A helical minibinder against ribosomal protein bL21

A methionine lay exposed on a strand of the target, the large ribosomal subunit protein bL21 from Actinomycetes, among aliphatic side chains bordered by lysines, a glutamine and an aspartate. A 79-residue minibinder was modeled against this surface. All structures and binding outcomes described here were computed, not measured.

Target sequence: MSIQVVYAIVKAGGRQEKVSVGDVVVVDKLAGEIGDEVTLAPVMLVDGDAVTTAAADLAKSSVKAEIIGDEKGPKINILKFKNKTGFRKRQGHRAQLTAVKVTAIK

Starting binder sequence: SPIIRSVEIYIEVMEEIIREAKEKGLPKLAKLARNIKRALEELLEEVKSGEMSDEEAEEKLESFILVIEAIKELLKANN

Predicted complex (target, then binder):
């Protein structure tokens, strides 16, 4: 069994995710239609025994993904600062998210 | 500083992973682990020298931790 897998660490929705080709990752809502290609920025790339971490080297790489649908985040039902205007202005009922399927890591 | 100590701990973890990969006859995994250890050593030097802020180092270490955990799973799968 081969132990060589190409994968990347990407920033998705304020968190880091480990992804390989074929993985689905949920990101902040993207403009676009199902089937549209998007590019995710890698924070780290692993290709077999090769590790790429420097920003200049990562700029030569890309993680490609395809939009496969919309997702909704967990419901927000925390009842804090009802009397406070600032927080309430920015509180949505659910975060709007997009599911993308990784198609290539180069 | 706390981030320096954390990076040092993960360097030690990688030393153990390298030994285990060699014992299990997994030379490509051992080489990956050595390359990750070297990258952690570079991170450590950047933090110590002030070239990288503690906050940047914490974010970078998070990405290393994700990869280290994946390697630990590969070691278990090749047991």
């Amino acid at each position: 069994m081969s132990i060589q897998v190409v994968y990347a660490i990407v920033k998705a929705g304020g968190r880091q995710e480990k992804v390989s080709v074929g993985d689905v990752v949920v990101v902040d809502k993207l403009a676009g239609e199902i089937g549209d290609e998007v590019t995710l920025a890698p924070v780290m790339l692993v290709d077999g025994d090769a590790v790429t971490t420097a920003a200049a080297d990562l700029a030569k790489s890309s993680v490609k993904a395809e939009i496969i649908g919309d997702e909704k985040g967990p419901k927000i039902n925390i009842l804090k600062f009802k009397n406070k205007t600032g927080f309430r202005k920015r509180q949505g009922h659910r975060a709007q998210l997009t599911a993308v399927k990784v198609t290539a890591i180069k | 500083s706390p981030i320096i100590r954390s990076v040092e701990i993960y360097i030690e973890v990688m030393e153990e992973i390298i030994r285990e990969a060699k014992e299990k006859g997994l030379p490509k995994l051992a080489k990956l682990a050595r390359n990750i250890k070297r990258a952690l050593e570079e991170l450590l030097e950047e933090v110590k020298s002030g070239e990288m802020s503690d906050e940047e180092a914490e974010e970078k270490l998070e990405s290393f931790i994700l990869v280290i955990e994946a390697i630990k799973e590969l070691l278990k799968a090749n047991n």

The methionine, Met44, formed a hydrophobic patch with the target's Tyr7, Ile9 and Val46. The binder's third helix crossed it with Ser63, Phe64, Leu66 and Val67, while Glu59 made a salt bridge to target Lys11. From the second helix, Lys31, Leu32 and Asn35 gathered around the target's loop residue Asp49. Each variant was compared with the working design, the best found up to that point, and all mutations were in the binder.

1. K28Y with L32F was predicted to bind far more weakly than the starting design. Lys28 had only grazed target Ile3 and Asp49, while Leu32 had rested against Asp49. The variant could not be placed reliably on the target. Two aromatic rings may have crowded the loop, but their effects could not be separated.

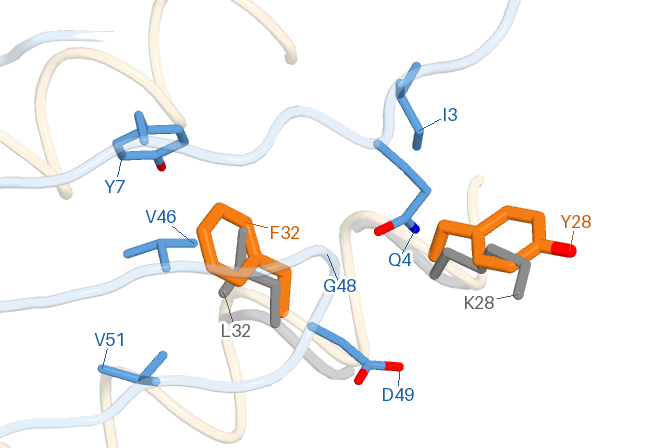
K28Y and L32F laid onto the earlier pose near target Ile3, Val46 and Asp49, with old side chains gray, new ones orange and target residues blue. Dashes in these pictures mark polar contacts in a single prediction; the text follows the consensus of the predictions, so the two can differ.

2. L66W was expected to hurt greatly. Leu66 had lain against target Ile9 and Gln16, and with tryptophan there the model found no convincing arrangement of the complex. The broad, rigid indole was probably too large for a space that had accommodated leucine.

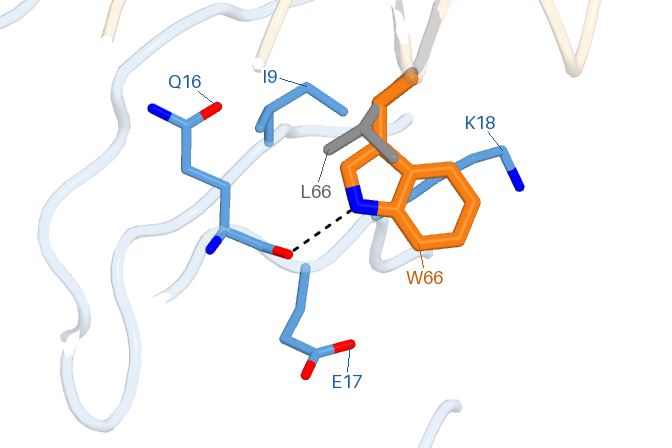
L66W beside target Ile9, Gln16, Glu17 and Lys18.

3. For L29I with F64Y, predicted binding was sharply reduced. Leu29 had contacted target Ile3, and Phe64 had covered Met44 and Thr53; the variant gave no dependable complex. A tyrosine hydroxyl is costly to bury without a partner, and isoleucine branches closer to the backbone than leucine, so either modest change could have been responsible.

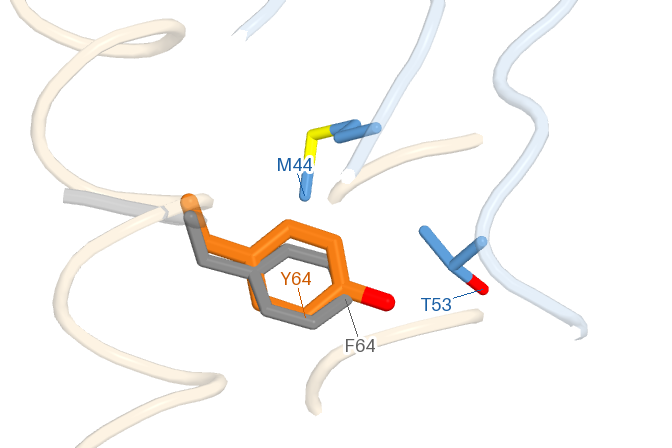
F64Y beside target Met44 and Thr53.

4. L29R with V67F was predicted to be strongly deleterious. Val67 had sat in the middle of the hydrophobic patch, touching target Tyr7, Ile9, Met44 and Val46, and Leu29 had met Ile3. No trustworthy binding mode emerged. A ring in place of the compact valine may have forced the helix outward, although the charge introduced near Ile3 could also have contributed.

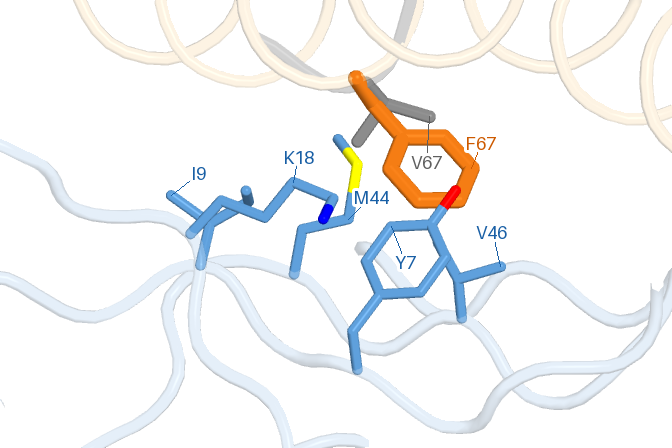
V67F laid onto the earlier pose among target Tyr7, Ile9, Met44 and Val46.

5. The variant carrying K31Q and L66G was predicted to bind much worse. Its position on the target was uncertain, but the chemistry removed was clear. Glutamine lacked the charge behind Lys31's salt bridge to target Asp49, and glycine offered no side chain to Ile9 and Gln16. Glycine also tends to destabilize helices.

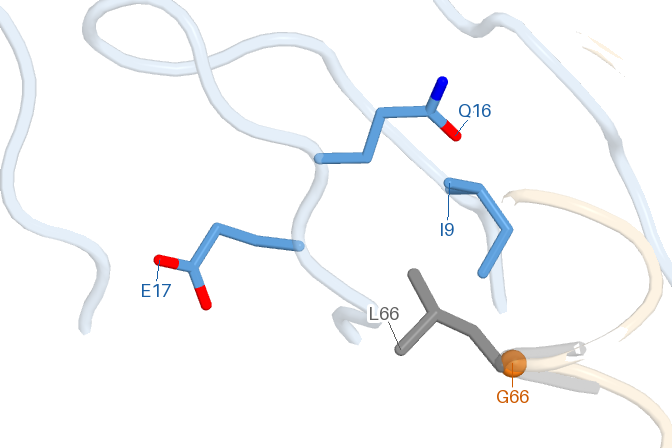
L66G laid onto the earlier pose near target Ile9, Gln16 and Glu17.

6. F64W alone was expected to hurt severely. Phe64's contacts with target Met44 and Thr53 gave way to a complex that could not be modeled with confidence. Together with the tyrosine variant, this suggested little room for a larger or more polar ring. The starting design remained the working design.

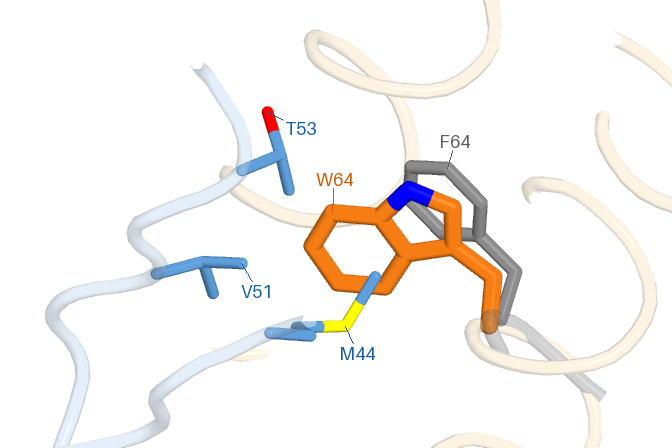
F64W near target Met44, Val51 and Thr53.

7. K28Q with A39L was predicted to bind more tightly. Gln28 settled against target Ile3 and Asp49, which lysine had only brushed, and Leu39 reached Val51, whereas alanine had made no consistent contact. Elsewhere, binder Ser63 gained a hydrogen bond to Gln16 but left Ile9, and Lys60 lost its hydrogen bonds to the backbone of target Val43 and Thr53. The added packing plausibly outweighed these losses, though neither mutation was tested alone. Both were carried forward in the new working design.

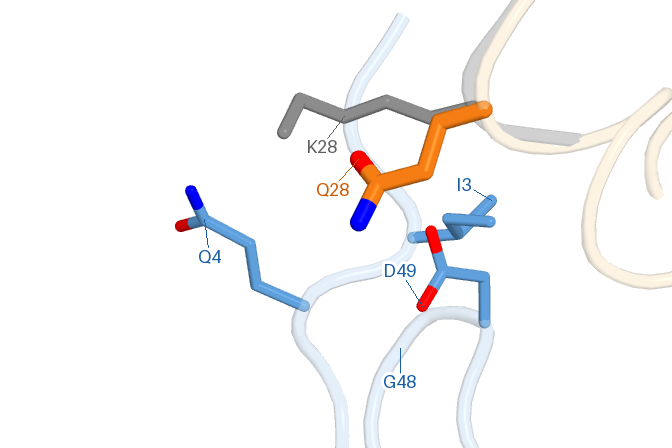
K28Q near target Ile3, Gln4, Gly48 and Asp49.

8. Combining L32I and E59Y was predicted to be highly deleterious. In the working design, Leu32 touched target Val46 and Asp49, while Glu59 paired with Lys11 and made a backbone hydrogen bond with Gln16. The variant had no well-defined placement. Tyrosine could not have kept the salt bridge, and isoleucine may have fitted the loop less well.

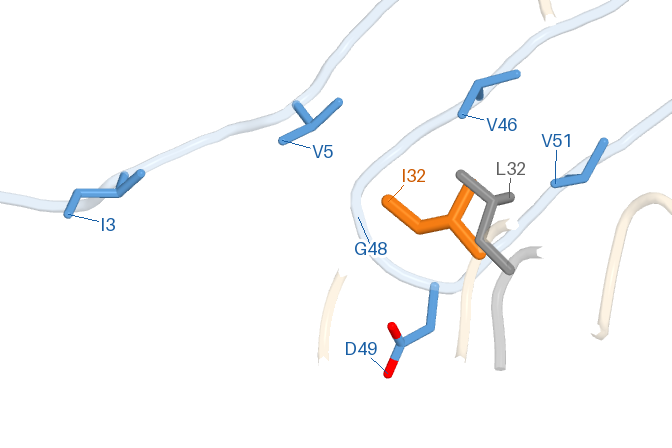
L32I near target Val46, Gly48, Asp49 and Val51.

9. With E59Q and L66M, predicted binding was reduced. Gln59 kept the backbone hydrogen bond with target Gln16 but lost the salt bridge to Lys11. Met66 retained leucine's contacts with Ile9, Gln16 and Glu17 and extended to Lys18. The missing charge pair was the more obvious explanation, although a cost from the flexible methionine could not be excluded.

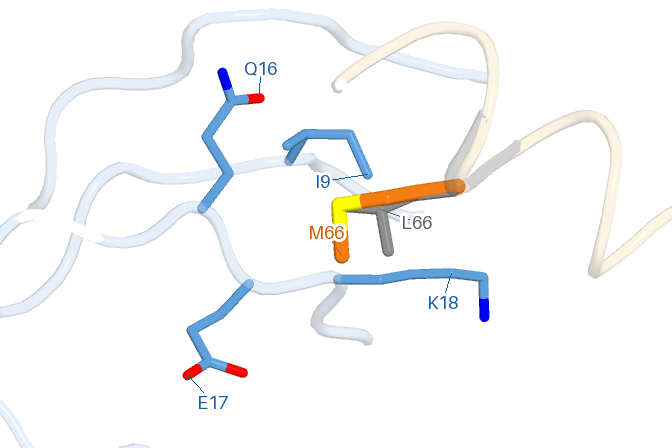
L66M beside target Ile9, Gln16, Glu17 and Lys18.

10. E62I with S63V was predicted to bind far worse. Ile62 scarcely reached target Gln16, on which glutamate had rested. Val63 touched Ile9, Gln16, Val43 and Met44, but serine's hydrogen bond to Gln16 disappeared, as did the backbone bond between binder Glu59 and Gln16. Valine may have wedged the helix away from the strand despite its wider contacts, and adjacent β-branched residues may also have strained the helix.

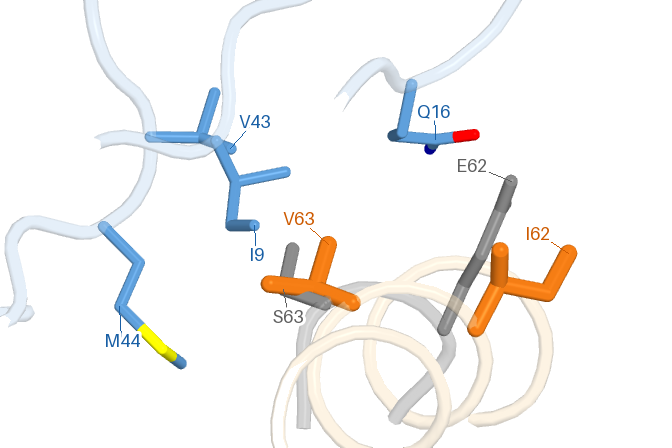
S63V and E62I near target Ile9, Gln16, Val43 and Met44.

11. L66D was expected to hurt badly. Leucine had covered target Ile9, Gln16 and Glu17, and its replacement left the docking unresolved. A carboxylate at this position would probably have had to shed water against Ile9 while approaching the like charge of Glu17.

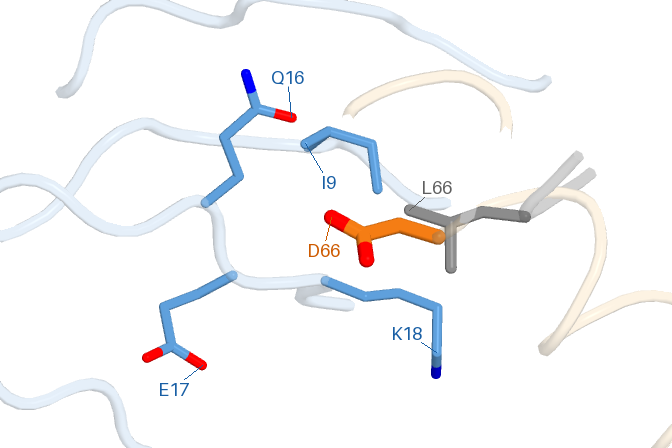
L66D beside target Ile9, Gln16, Glu17 and Lys18.

12. Predicted binding was greatly reduced by L29F with L66N. The leucines had contacted target Ile3 and the surface around Ile9, respectively, and no reliable complex was obtained without them. Asparagine's polarity may have been unsuitable even without a charge, but the added bulk at position 29 confounded that reading.

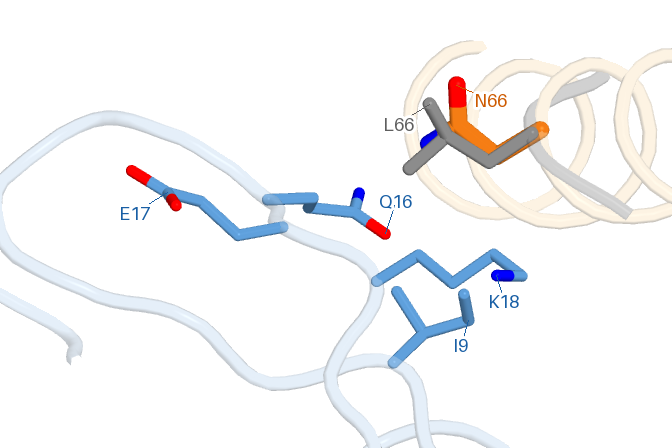
L66N laid onto the earlier pose near target Ile9, Gln16, Glu17 and Lys18.

13. S63A was predicted to be beneficial. Serine had hydrogen-bonded to target Gln16 and touched Met44. Alanine nestled among Ile9, Val43 and Met44, with a backbone hydrogen bond to Gln16. Binder Leu39 also reached target Thr53, and Lys60 recovered its bond to that residue's backbone. A methyl group apparently suited this nonpolar recess better than a hydroxyl, without the bulk of valine. S63A joined the working design.

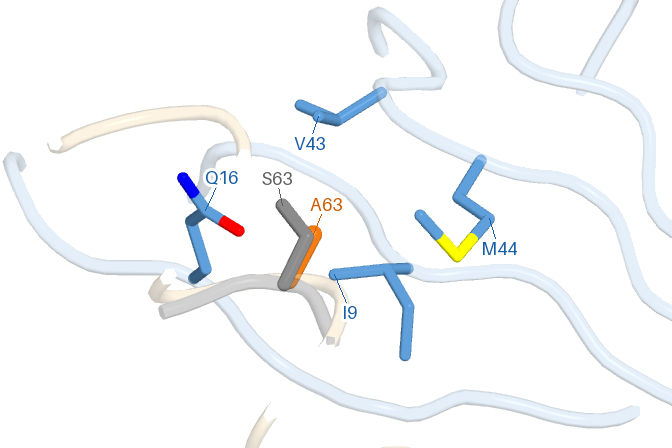
S63A among target Ile9, Gln16, Val43 and Met44.

14. A70D was predicted to be neutral. Aspartate kept alanine's contact with target Lys18 and added a salt bridge to it, while binder Ile36 lost a contact with Val51. A charge pair at the edge of an interface often does little more than repay the cost of displacing water, which may have been the case here. Ala70 was retained.

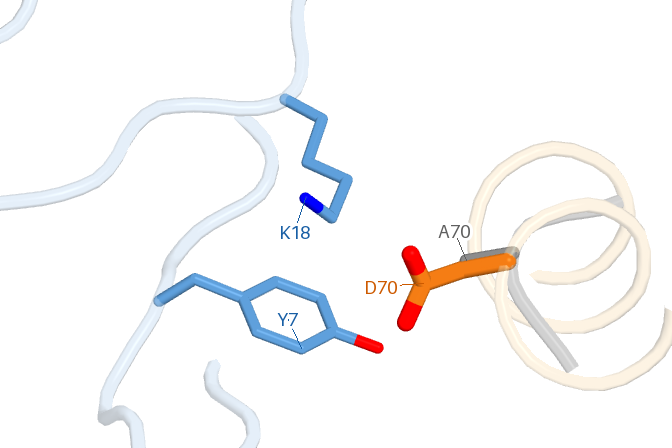
A70D near target Tyr7 and Lys18.

15. E59Q with A63F was predicted to bind much more weakly. The mutations removed the charge facing target Lys11 and put a ring where alanine had fitted among Ile9, Val43 and Met44. No credible binding mode was found. Because an earlier variant containing E59Q had still docked, crowding by phenylalanine was the likelier cause of this disruption.

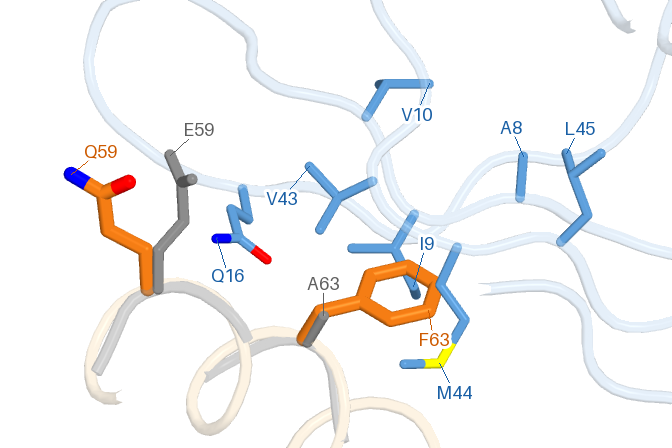
A63F and E59Q laid onto the earlier pose near target Ile9, Gln16, Val43 and Met44.

16. L32R with A70S was expected to hurt. Arg32 gave up leucine's packing against target Asp49 for a hydrogen bond to the backbone of Gly48, and binder Leu39 lost touch with Thr53. Ser70 contacted Lys18 much as alanine had. The changed contacts pointed toward arginine, whose polar bond may not have compensated for the lost packing, though serine was not tested separately.

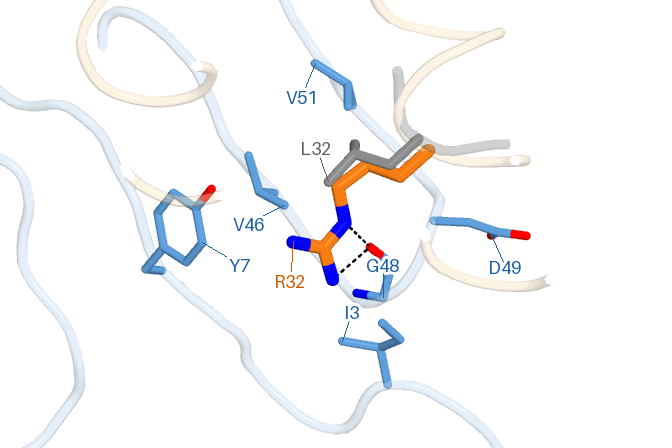
L32R near target Val46, Gly48, Asp49 and Val51.

17. For E62L with L66I, predicted binding was improved. Leu62 lay against target Gln16, as glutamate had. Ile66 kept Ile9 and Gln16 and exchanged Glu17 for Lys18, while binder Ile36 lost its contact with Val51. These small shifts did not clearly explain the gain. Leucine may have covered Gln16 at a lower desolvation cost, or isoleucine may have fitted the strands more closely. Both mutations entered the working design.

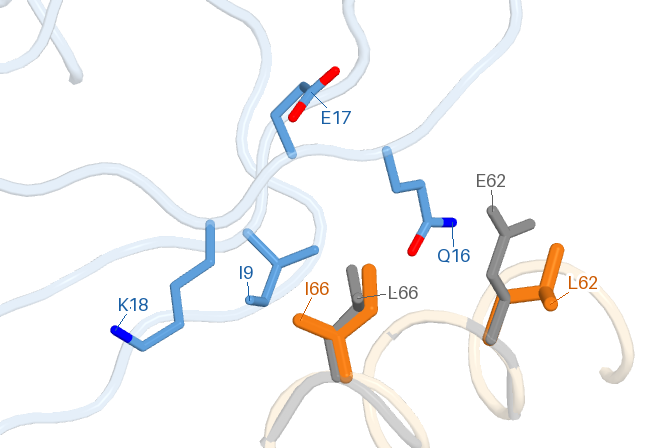
L66I and E62L near target Ile9, Gln16, Glu17 and Lys18.

18. K31I with V67F was predicted to be markedly deleterious. Ile31 still touched target Asp49 but could form no salt bridge. Phe67 kept Val46 and reached Tyr7 and Lys18, but lost valine's contact with Ile9, and binder Ile66 parted from Lys18. The ring seemed to sit off the center of the patch, consistent with the earlier V67F variant, although the lost charge may have mattered as well.

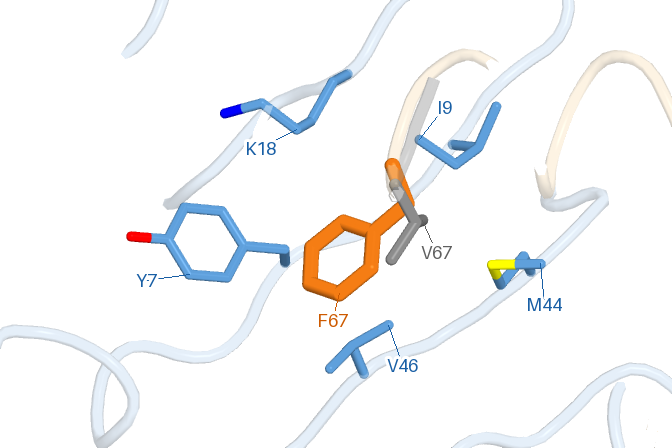
V67F near target Tyr7, Ile9, Lys18 and Val46.

The best design overall was variant 17, which carried K28Q, A39L, E62L, S63A and L66I. Its interface was modeled with confidence, and it was predicted to bind far better than the starting design.

Final binder sequence: SPIIRSVEIYIEVMEEIIREAKEKGLPQLAKLARNIKRLLEELLEEVKSGEMSDEEAEEKLLAFIIVIEAIKELLKANN

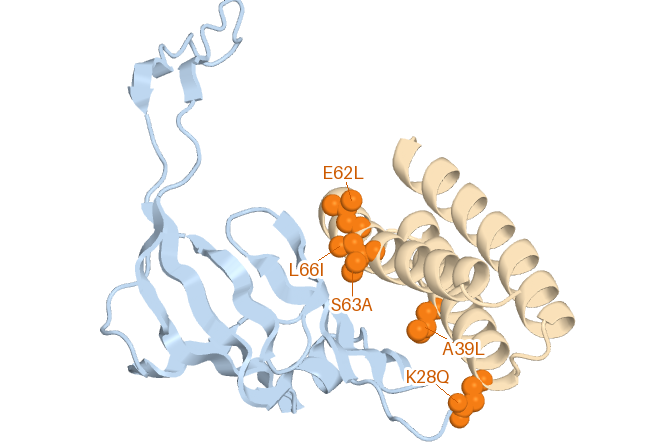
The final complex, with the target pale blue, the binder pale orange and the side chains that differ from the start shown as orange spheres.

The predictions favored a close, nonpolar fit over the target's Ile9, Val43, Met44 and Val46. On the binder, this meant alanine at 63, phenylalanine at 64, a compact valine at 67 and a medium aliphatic residue at 66, where isoleucine was favored together with Leu62 over target Gln16. Leu39, introduced with Gln28, extended the packing to target Val51 and Thr53, although Gln28 was not among the final contacts.

Around this core, the favored designs kept binder Glu59 paired with target Lys11, and binder Lys31, Leu32 and Asn35 around target Asp49. Every variant that removed either salt bridge was predicted to bind worse, though always alongside a second mutation, whereas an extra bridge from position 70 to target Lys18 brought no predicted gain. The clearest things to avoid were tryptophan at 64 or 66 and aspartate at 66. Paired mutations also argued against aromatic rings at 63 and 67, valine at 63, and glycine or asparagine at 66.